# A Helical Minibinder for an ISAzo13 Family Transposase

The target is an ISAzo13 family transposase from Actinomycetes, shown here as a chain that may be a single domain. The binder is a small helical protein of 93 residues. Every structure and every binding result below is computed; plausible as they are, none has been measured.

Target sequence: MAIGADVESSLRAKFEAVLPHLDERSARLVLAGEARALGHGGIAAVARASGASRSRVQQGVAELDSGEKPLGRVRRTGGGRKPGR

Starting binder sequence: SETLREIFEEMVRVPYLDGDDDDEEFAEAMDYLAYLYMEIRRKGFSRKKFDEIEKRVRAIRELRKKSKSPALERYEELAVKFRDRLREILAAQ

A model of the two together, with the target as the first chain:
């Protein structure tokens, strides 16, 4: 499913206005936040709109996760109560 | 043992295959795994999401069979680790 041209144009205008004011880490976070909001195809669309590489956008995706809770919940280290494990 | 985030961080350091002309299928597969990672972190993890990830890892493995690129080989290795860690997480739920 492709991101629409109107959305991509809106993103381009936003990025042109905002990104020059940000340090590199902040820029990556902004790129990733927009990609996440768009869903499937978002990384490619954000890369096109910003001129950033897909790698740069994906780096931001990893950085967005910093400090978030781990996947899954366990009561204790190791999770289950299995003999000999 | 590496966390899911740590594995994903290694995956994003693998360069796209720009020098090998357009393996668009590979680029798309990398983007799709990143999308699924974002979905899991934002909306939660389930058997259904694991099945989607497993399908994409299989696709990456098929692409790797067609290419001898060290980057693709490394990415495939990491994608397998990523899937295996998610299998562990699913089993613990």
């Amino acid at each position: 499913m492709a991101i629409g041209a109107d959305v991509e144009s809106s993103l381009r205008a936003k990025f042109e206005a905002v990104l020059p004011h940000l340090d590199e880490r902040s820029a990556r976070l902004v790129l990733a936040g927009e990609a996440r909001a768009l869903g499937h195809g978002g990384i490619a669309a954000v890369a096109r709109a910003s001129g950033a590489s897909r790698s740069r956008v994906q780096q931001g995706v990893a950085e967005l996760d910093s400090g978030e809770k781990p996947l899954g919940r366990v009561r204790r280290t190791g999770g289950g109560r299995k003999p000999g494990r | 043992s590496e966390t899911l985030r740590e594995i994903f961080e290694e995956m994003v350091r693998v360069p796209y295959l720009d020098g090998d002309d357009d393996d668009e299928e590979f680029a798309e597969a990398m983007d799709y795994l990143a999308y699924l990672y974002m979905e899991i972190r934002r909306k939660g993890f389930s058997r259904k999401k694991f099945d989607e990830i497993e399908k994409r890892v299989r696709a990456i493995r098929e692409l790797r069979k067609k290419s001898k690129s060290p980057a693709l080989e490394r990415y495939e290795e990491l994608a397998v680790k990523f899937r295996d860690r998610l299998r562990e997480i699913l089993a613990a739920q």

The starting design lies mainly along its second helix, with help from the first. Near the start of helix 2, binder E24 and D31 form salt bridges with target R54, and D31 also hydrogen-bonds to Q58 and packs against I43. Further along, binder Y32 and Y35 rest on the target's H40 loop, M38 fills a pocket lined by R36, I43 and V61, and I40 meets L71. Binder Y37 and R41 both engage target D65, Y37 by a hydrogen bond and R41 by a salt bridge. From helix 1, binder F8 packs on V61 and A62, V12 on Q58, and R5 on D65 and S66. One pairing looks awkward: binder R42 sits close to target R36, and both are positive.

Each candidate below is compared with the parent, the best design so far, and replaces it only if it is predicted to bind better.

## 1. D31G/Y32W

The binder is altered by D31G/Y32W. Its predicted grip on the target is thereby greatly loosened, and the parent stays. Both positions are in helix 2. In the parent, D31 forms a salt bridge with target R54, hydrogen-bonds to Q58 and packs on I43 and R54, while Y32 packs on H40. Glycine has no side chain with which to do any of this, which probably matters. Tryptophan keeps an aromatic ring at position 32, but the model gives no trustworthy placement for this candidate, so its new contacts cannot be read and the two mutations cannot be separated.

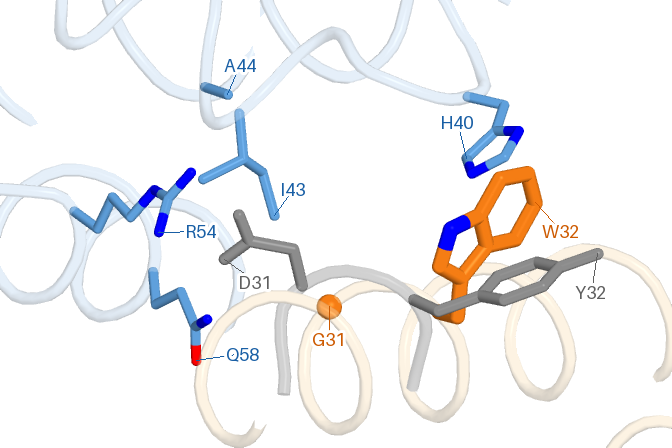
D31G and Y32W laid onto the earlier design's pose, with the old side chains in gray, the new ones in orange and target residues H40, I43, A44, R54 and Q58 in blue. Here and below, any dashes link polar atoms that lie close in one sampled model; the description keeps to bonds found in a majority of the models.

## 2. E9I/R41Y/I89S

Binding is evaluated computationally for E9I/R41Y/I89S, which is predicted to hurt binding, so the parent is kept. In helix 2, R41 forms a salt bridge with target D65, packs on D65 and L71, and reaches the backbone of K69 with a side-chain hydrogen bond. Tyrosine keeps only the packing on D65. A likely reason for the loss is that tyrosine carries no positive charge to pair with this acid. Elsewhere, I9 in helix 1 gains packing on target A62 and V12 gains Q59, while S89 in helix 4 gives up a marginal touch on L71 and G72.

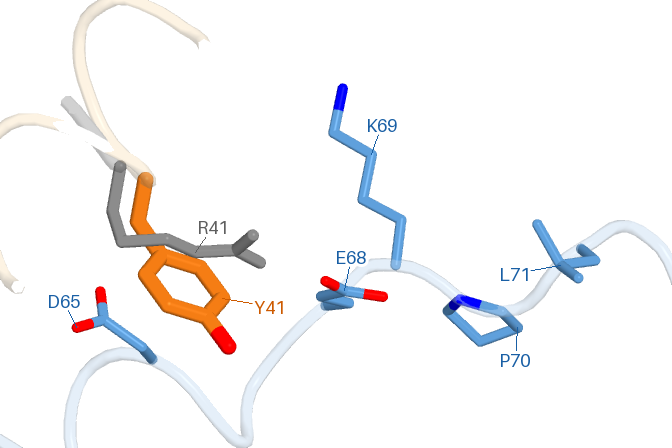
R41Y beside target residues D65, E68, K69, P70 and L71.

## 3. R41H/R42N/I89L

With R41H/R42N/I89L in place, the binder plausibly binds the target worse, according to the prediction, and the parent is retained. H41 still packs on target D65 and hydrogen-bonds to it, and it picks up P70, but the salt bridge, the link to the K69 backbone and the packing on L71 are gone. As with tyrosine, the missing piece may be arginine's full positive charge. N42 removes a like charge from beside target R36 and still packs there, and L89 now packs on V74. The whole pose shifts, however, so no single mutation can be blamed.

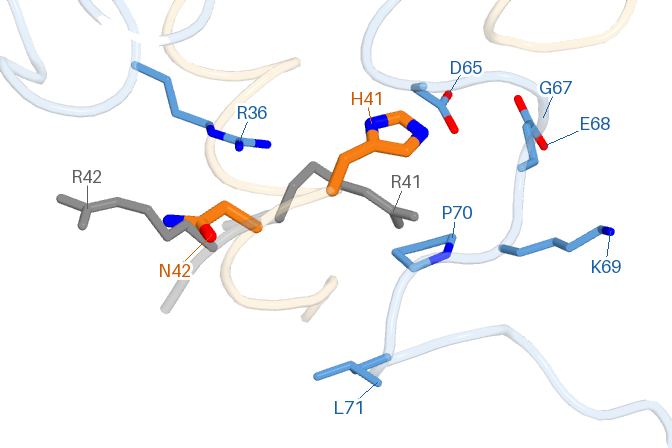
R41H and R42N beside target residues R36, D65, G67, E68, K69, P70 and L71.

## 4. L17I/M30K

L17I/M30K is worth a look, because it is predicted to improve binding to the target. It becomes the new parent. Residue 17 lies in the loop after helix 1 and has no steady target contact before or after. Residue 30, in helix 2, changes more: methionine only grazes target Q58, whereas lysine packs on it and the residue's backbone hydrogen-bonds to it. Lysine's polar end may suit the polar Q58 better than methionine does. Binder Y16 also gains packing on S55, while D31 loses packing on R54 and M38 loses I43. Since the mutations arrive together, K30 is only the likelier contributor.

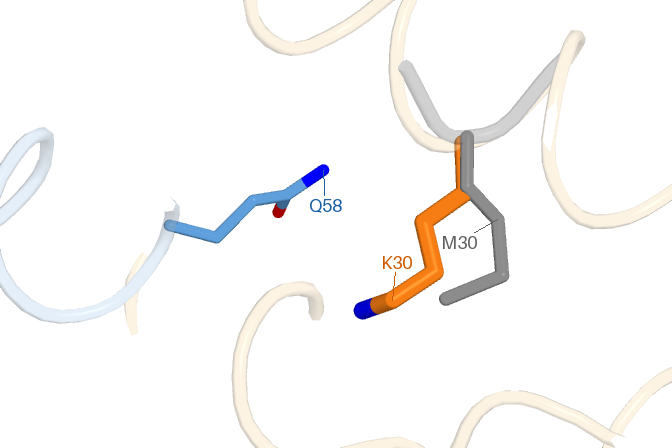
M30K beside target residue Q58.

## 5. L4A/E9F/Y16Q

It would seem that L4A/E9F/Y16Q leaves predicted affinity for the target far lower, and the parent carries on. Two of the replacements make more contact than before: A4 packs on target L71, and F9 packs on A62 and E63. The damage shows at Y16, in the loop between helices 1 and 2. There the parent's tyrosine packs on R54 and S55 and hydrogen-bonds to Q58; glutamine merely brushes S55. Binder K30 loses its contacts with Q58 as well. Glutamine is polar but has no aromatic ring, which may be why it cannot cover this spot.

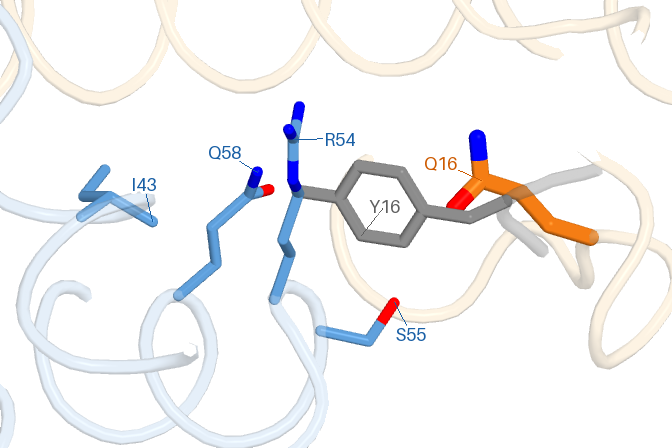
Y16Q beside target residues I43, R54, S55 and Q58.

## 6. R5E/V12A/K30L

The R5E/V12A/K30L variant, set against the parent, is predicted to be a much weaker binder of the target, so the parent stands. In helix 1, R5 forms a salt bridge with target D65. Glutamate reverses the charge, and it now packs on P70 and hydrogen-bonds to the backbone of L71 instead. A12 still packs on Q58, and its backbone gains a hydrogen bond to S55. L30 hardly meets Q58, and Y16 loses both its packing on S55 and its hydrogen bond to Q58. Putting a negative charge near acidic D65 is a plausible part of the problem, but the mutations are not isolated.

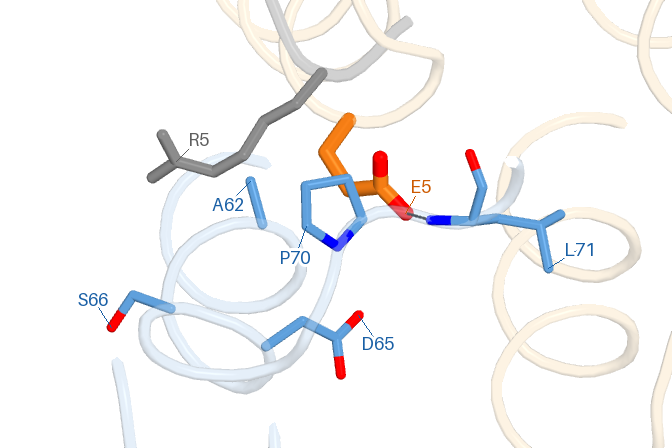
R5E beside target residues A62, D65, S66, P70 and L71.

## 7. D18F/K30F/S46T

The binder is altered by D18F/K30F/S46T. Its grip on the target is thereby much loosened, by prediction, and the parent is unchanged. Residues 18 and 46 sit in loops and have no steady target contact in the parent. K30 does: it packs on target Q58, and its backbone hydrogen-bonds there. Phenylalanine trades a charged side chain for a greasy ring, a doubtful match for polar Q58. Even so, the model offers no reliable pose, so the contacts cannot show which mutation does the harm.

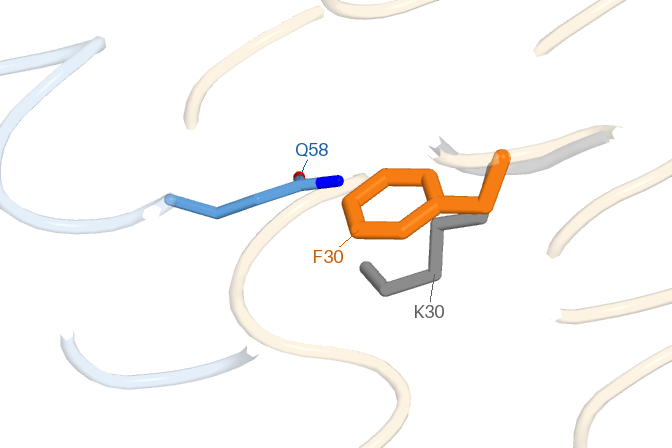
K30F laid onto the earlier design's pose beside target residue Q58.

## 8. Y16W/E28V

Binding is evaluated computationally for Y16W/E28V, which is predicted to hurt binding badly; the parent remains. W16 keeps an aromatic ring in the loop yet only skims target S55, losing the packing on R54 and the hydrogen bond to Q58. Tryptophan lacks tyrosine's hydroxyl, which may be part of what this position needs. In helix 2, E28 and its valine replacement both make only marginal contact near R54. The backbone hydrogen bond from K30 to Q58 also disappears. New packing by binder R5 on D65, D31 on R54 and M38 on I43 does not make up the difference.

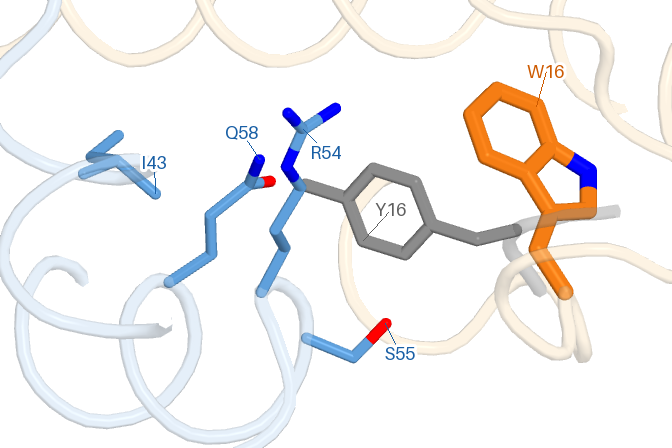
Y16W beside target residues I43, R54, S55 and Q58.

## 9. E28K/D31E

With E28K/D31E in place, the binder plausibly binds the target much worse, again by prediction, and the parent holds its place. D31E looks conservative, since both side chains are acidic, and E31 does keep the salt bridge with target R54. It loses the hydrogen bond to Q58 and the packing on I43, however. The extra length of glutamate may be what spoils the fit. K28 has no steady contact, and neighboring K30 lets go of Q58 altogether. New packing by binder R5, E9 and M38 fails to compensate.

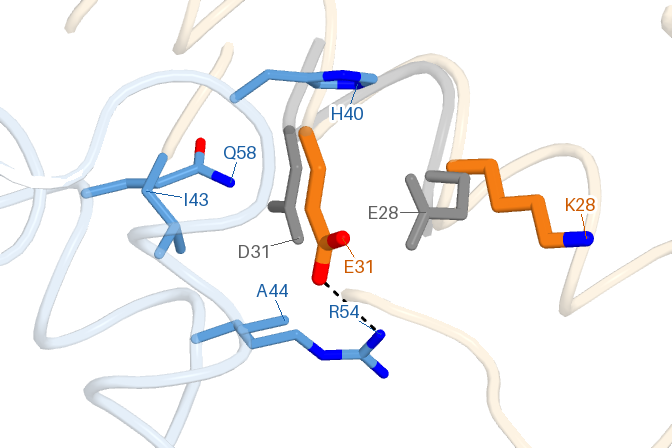
D31E and E28K beside target residues H40, I43, A44, R54 and Q58.

## 10. R5I/E28R/Y32V

R5I/E28R/Y32V is worth a look, because it is predicted to impair binding to the target severely. The parent is kept. I5 packs on target P70 but gives up the salt bridge with D65, as an uncharged side chain must. V32 barely reaches H40, where tyrosine packs well, and R28 has only a marginal touch on R54. K30 no longer packs on Q58, though M38 regains I43. The likeliest inference is that losing charge opposite D65 costs binding, but the flatter contact at H40 may matter just as much.

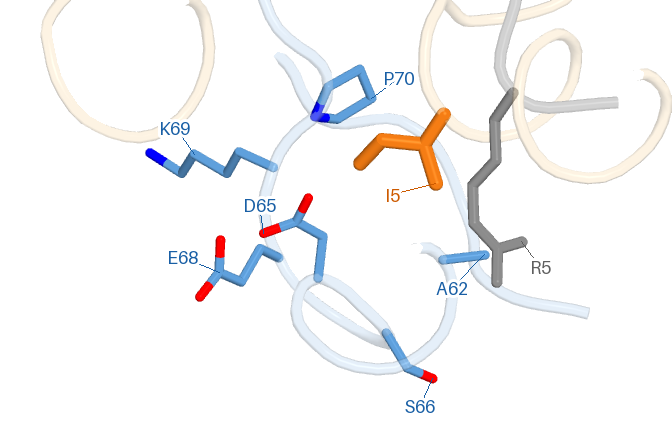
R5I beside target residues A62, D65, S66, E68, K69 and P70.

## 11. R5N/F8N/Y16A

It would seem that R5N/F8N/Y16A leaves predicted affinity for the target far lower, so the parent is not replaced. In helix 1, F8 packs on target V61 and A62; asparagine only grazes A62 and D65. N5 is left with faint touches on D65 and S66, and A16 reaches nothing. The effects spread, as Y37 loses its hydrogen bond to D65 and R41 its salt bridge there. Placing polar asparagine against greasy V61 and A62 is a poor match and probably contributes, alongside the other two losses.

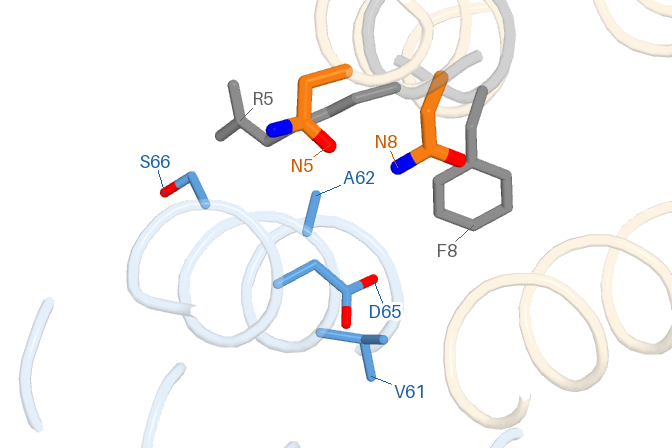
R5N and F8N beside target residues V61, A62, D65 and S66.

## 12. A34M/I40S

The A34M/I40S variant, set against the parent, is predicted to be a far weaker binder of the target, and the parent continues. Both residues are in helix 2. M34 makes more contact than alanine, packing on target I43 and V61 as well as Q58. Its neighbors pay for it: F8 loses V61, and V12 moves from Q58 to A62. The larger side chain probably crowds a tight space. Meanwhile S40 drops the packing on L71, so the two mutations share the suspicion.

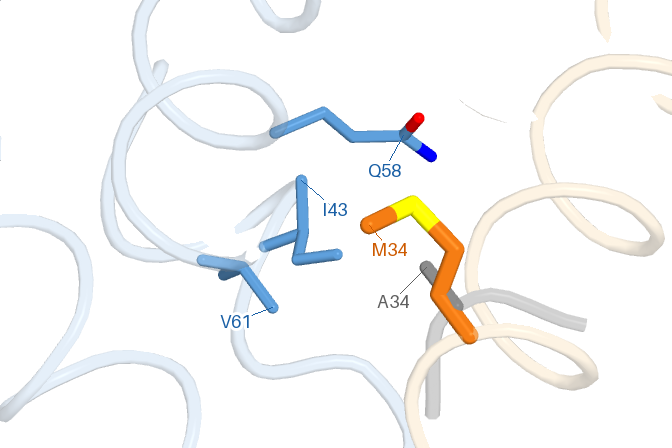
A34M beside target residues I43, Q58 and V61.

## 13. E9W/Y35Q/R42D

The binder is altered by E9W/Y35Q/R42D. Its predicted grip on the target is thereby kept about as it was, and with no gain the parent stays. W9 packs on target A62 and E63. Q35 gives up H40 but still packs on G39, and its side chain hydrogen-bonds to the backbone of A35, R36 and G39. D42 removes the like charge near R36 but makes no steady contact of its own. Gains and losses may simply cancel, in which case one of these mutations could still be helpful or harmful alone.

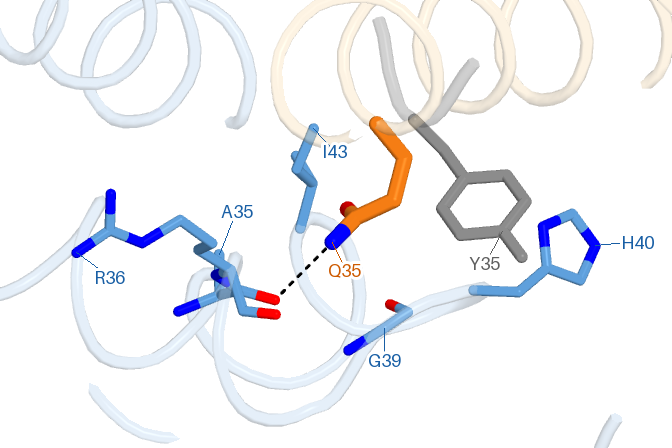
Y35Q beside target residues A35, R36, G39, H40 and I43.

## 14. M38W/I89E

Binding is evaluated computationally for M38W/I89E, which is predicted to hurt binding greatly; the parent is retained. W38, in helix 2, still packs on target R36 and V61 and adds A35. E89, in helix 4, loses isoleucine's slight touch on L71, and R41 loses its packing on D65. Tryptophan's bulk may strain a pocket that methionine fills comfortably, but the listed contacts change too little to explain so large a drop.

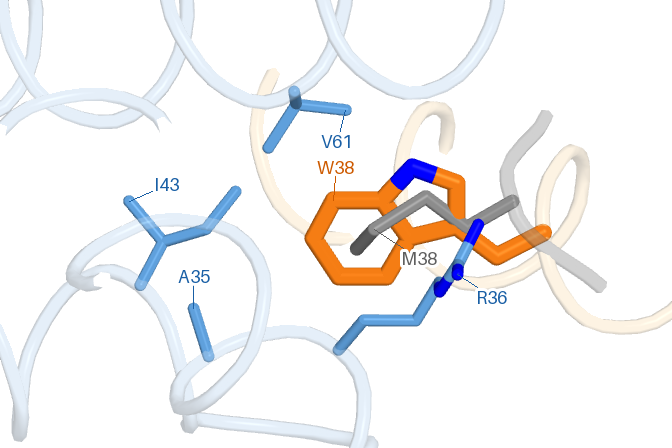
M38W beside target residues A35, R36, I43 and V61.

## 15. F8Y/I40Y

With F8Y/I40Y in place, the binder plausibly binds the target far worse, as predicted, and the parent remains. Y8 still packs on target V61 and A62, so contact alone does not reveal a fault there. The added hydroxyl, being polar, may be unwelcome beside those greasy residues. Y40 loses the packing on L71, just as serine does at the same position. Either change could be responsible.

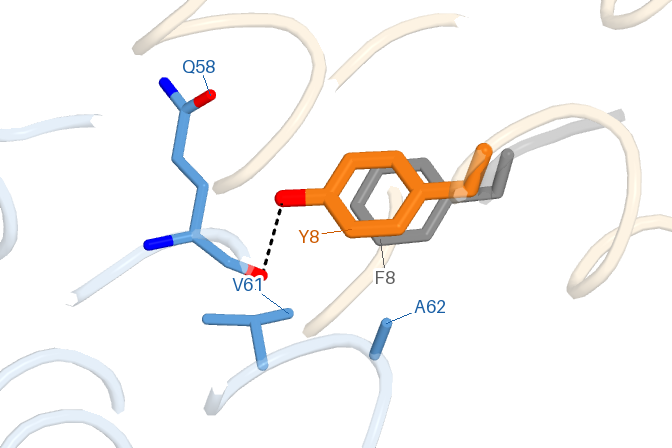
F8Y beside target residues Q58, V61 and A62.

## 16. K30R/D31E/F45H

K30R/D31E/F45H is worth a look, because it is predicted to impair binding to the target heavily. The parent is kept. E31 again holds the salt bridge with target R54 and again loses the hydrogen bond to Q58 and the packing on I43, this time touching A44. R30 keeps lysine's positive charge but scarcely meets Q58, so charge alone does not seem to secure that contact. In the loop after helix 2, H45 loses a faint touch on L71.

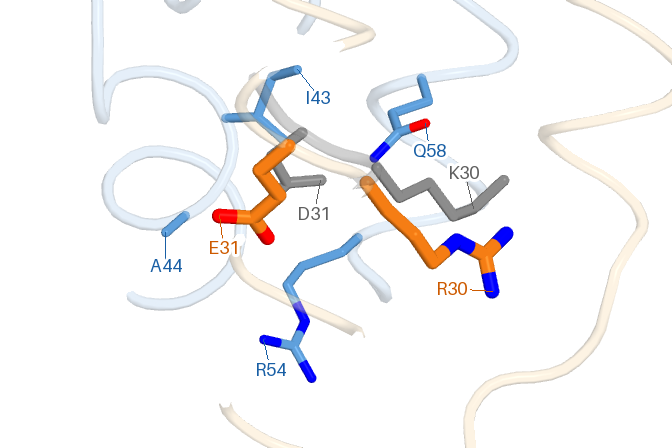
D31E and K30R beside target residues I43, A44, R54 and Q58.

## 17. D23A/R56A/R58K

It would seem that D23A/R56A/R58K leaves predicted affinity for the target higher, and this candidate becomes the new parent. None of the three residues, one in helix 2 and two in helix 3, has steady contact with the target before or after. Binder M38 regains packing on I43, while R5 loses S66. These small shifts do not clearly explain the gain, nor do they show which mutation brings it.

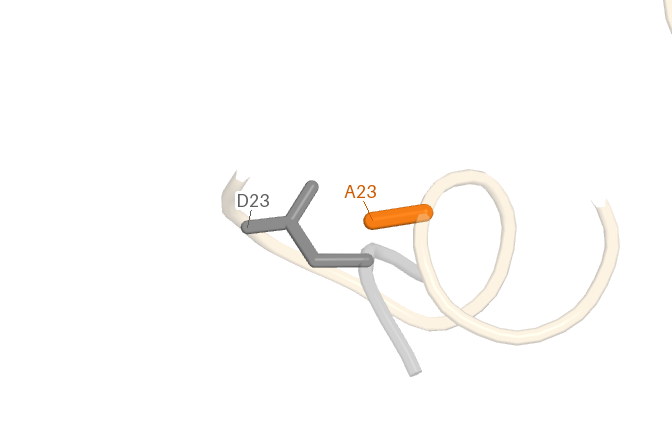
D23A, with no target residue close enough to be drawn.

## The best design

The last candidate is the overall best. It carries L17I, M30K, D23A, R56A and R58K, and it is predicted to bind far better than the starting design.

Final binder sequence: SETLREIFEEMVRVPYIDGDDDAEEFAEAKDYLAYLYMEIRRKGFSRKKFDEIEKAVKAIRELRKKSKSPALERYEELAVKFRDRLREILAAQ

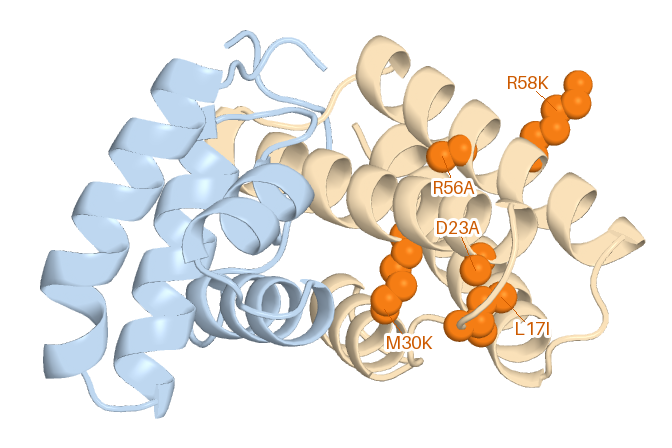
The whole final complex, with the target in pale blue, the binder in pale orange and the side chains that differ from the start as orange spheres.

## What this target wants from a binder

The predictions favor a binder whose second helix carries most of the interface. Opposite target R54 and Q58, they favor aspartate at position 31: glycine and the longer glutamate both appear only in much weaker candidates. Lysine at 30 suits Q58, and leucine, phenylalanine and arginine all coincide with large losses. Tyrosine at 16 covers R54, S55 and Q58 in a way that glutamine, tryptophan and alanine do not.

Around target V61 and A62, the predictions favor a greasy, well-sized surface: phenylalanine at 8, methionine at 38 and small alanine at 34. Isoleucine at 40 serves L71, where serine and tyrosine lose contact. Near acidic D65, arginine at 41 is favored over tyrosine or histidine. Arginine at 5 also looks better than glutamate, isoleucine or asparagine, though its contacts fade in the final design, so its role is less certain. At H40, tyrosine at 32 is the safer choice over tryptophan or valine.

Nearly all these mutations were tried in company, so each preference is a lead rather than a proven rule. Position 35 seems more forgiving, since glutamine there accompanies no net change. What to avoid is clearer in outline: polar groups against the greasy patch, lost or reversed charge opposite D65, and extra bulk where the helices already fit closely. More contact is not always better, and residues away from the interface can still matter, even when the contacts cannot say why.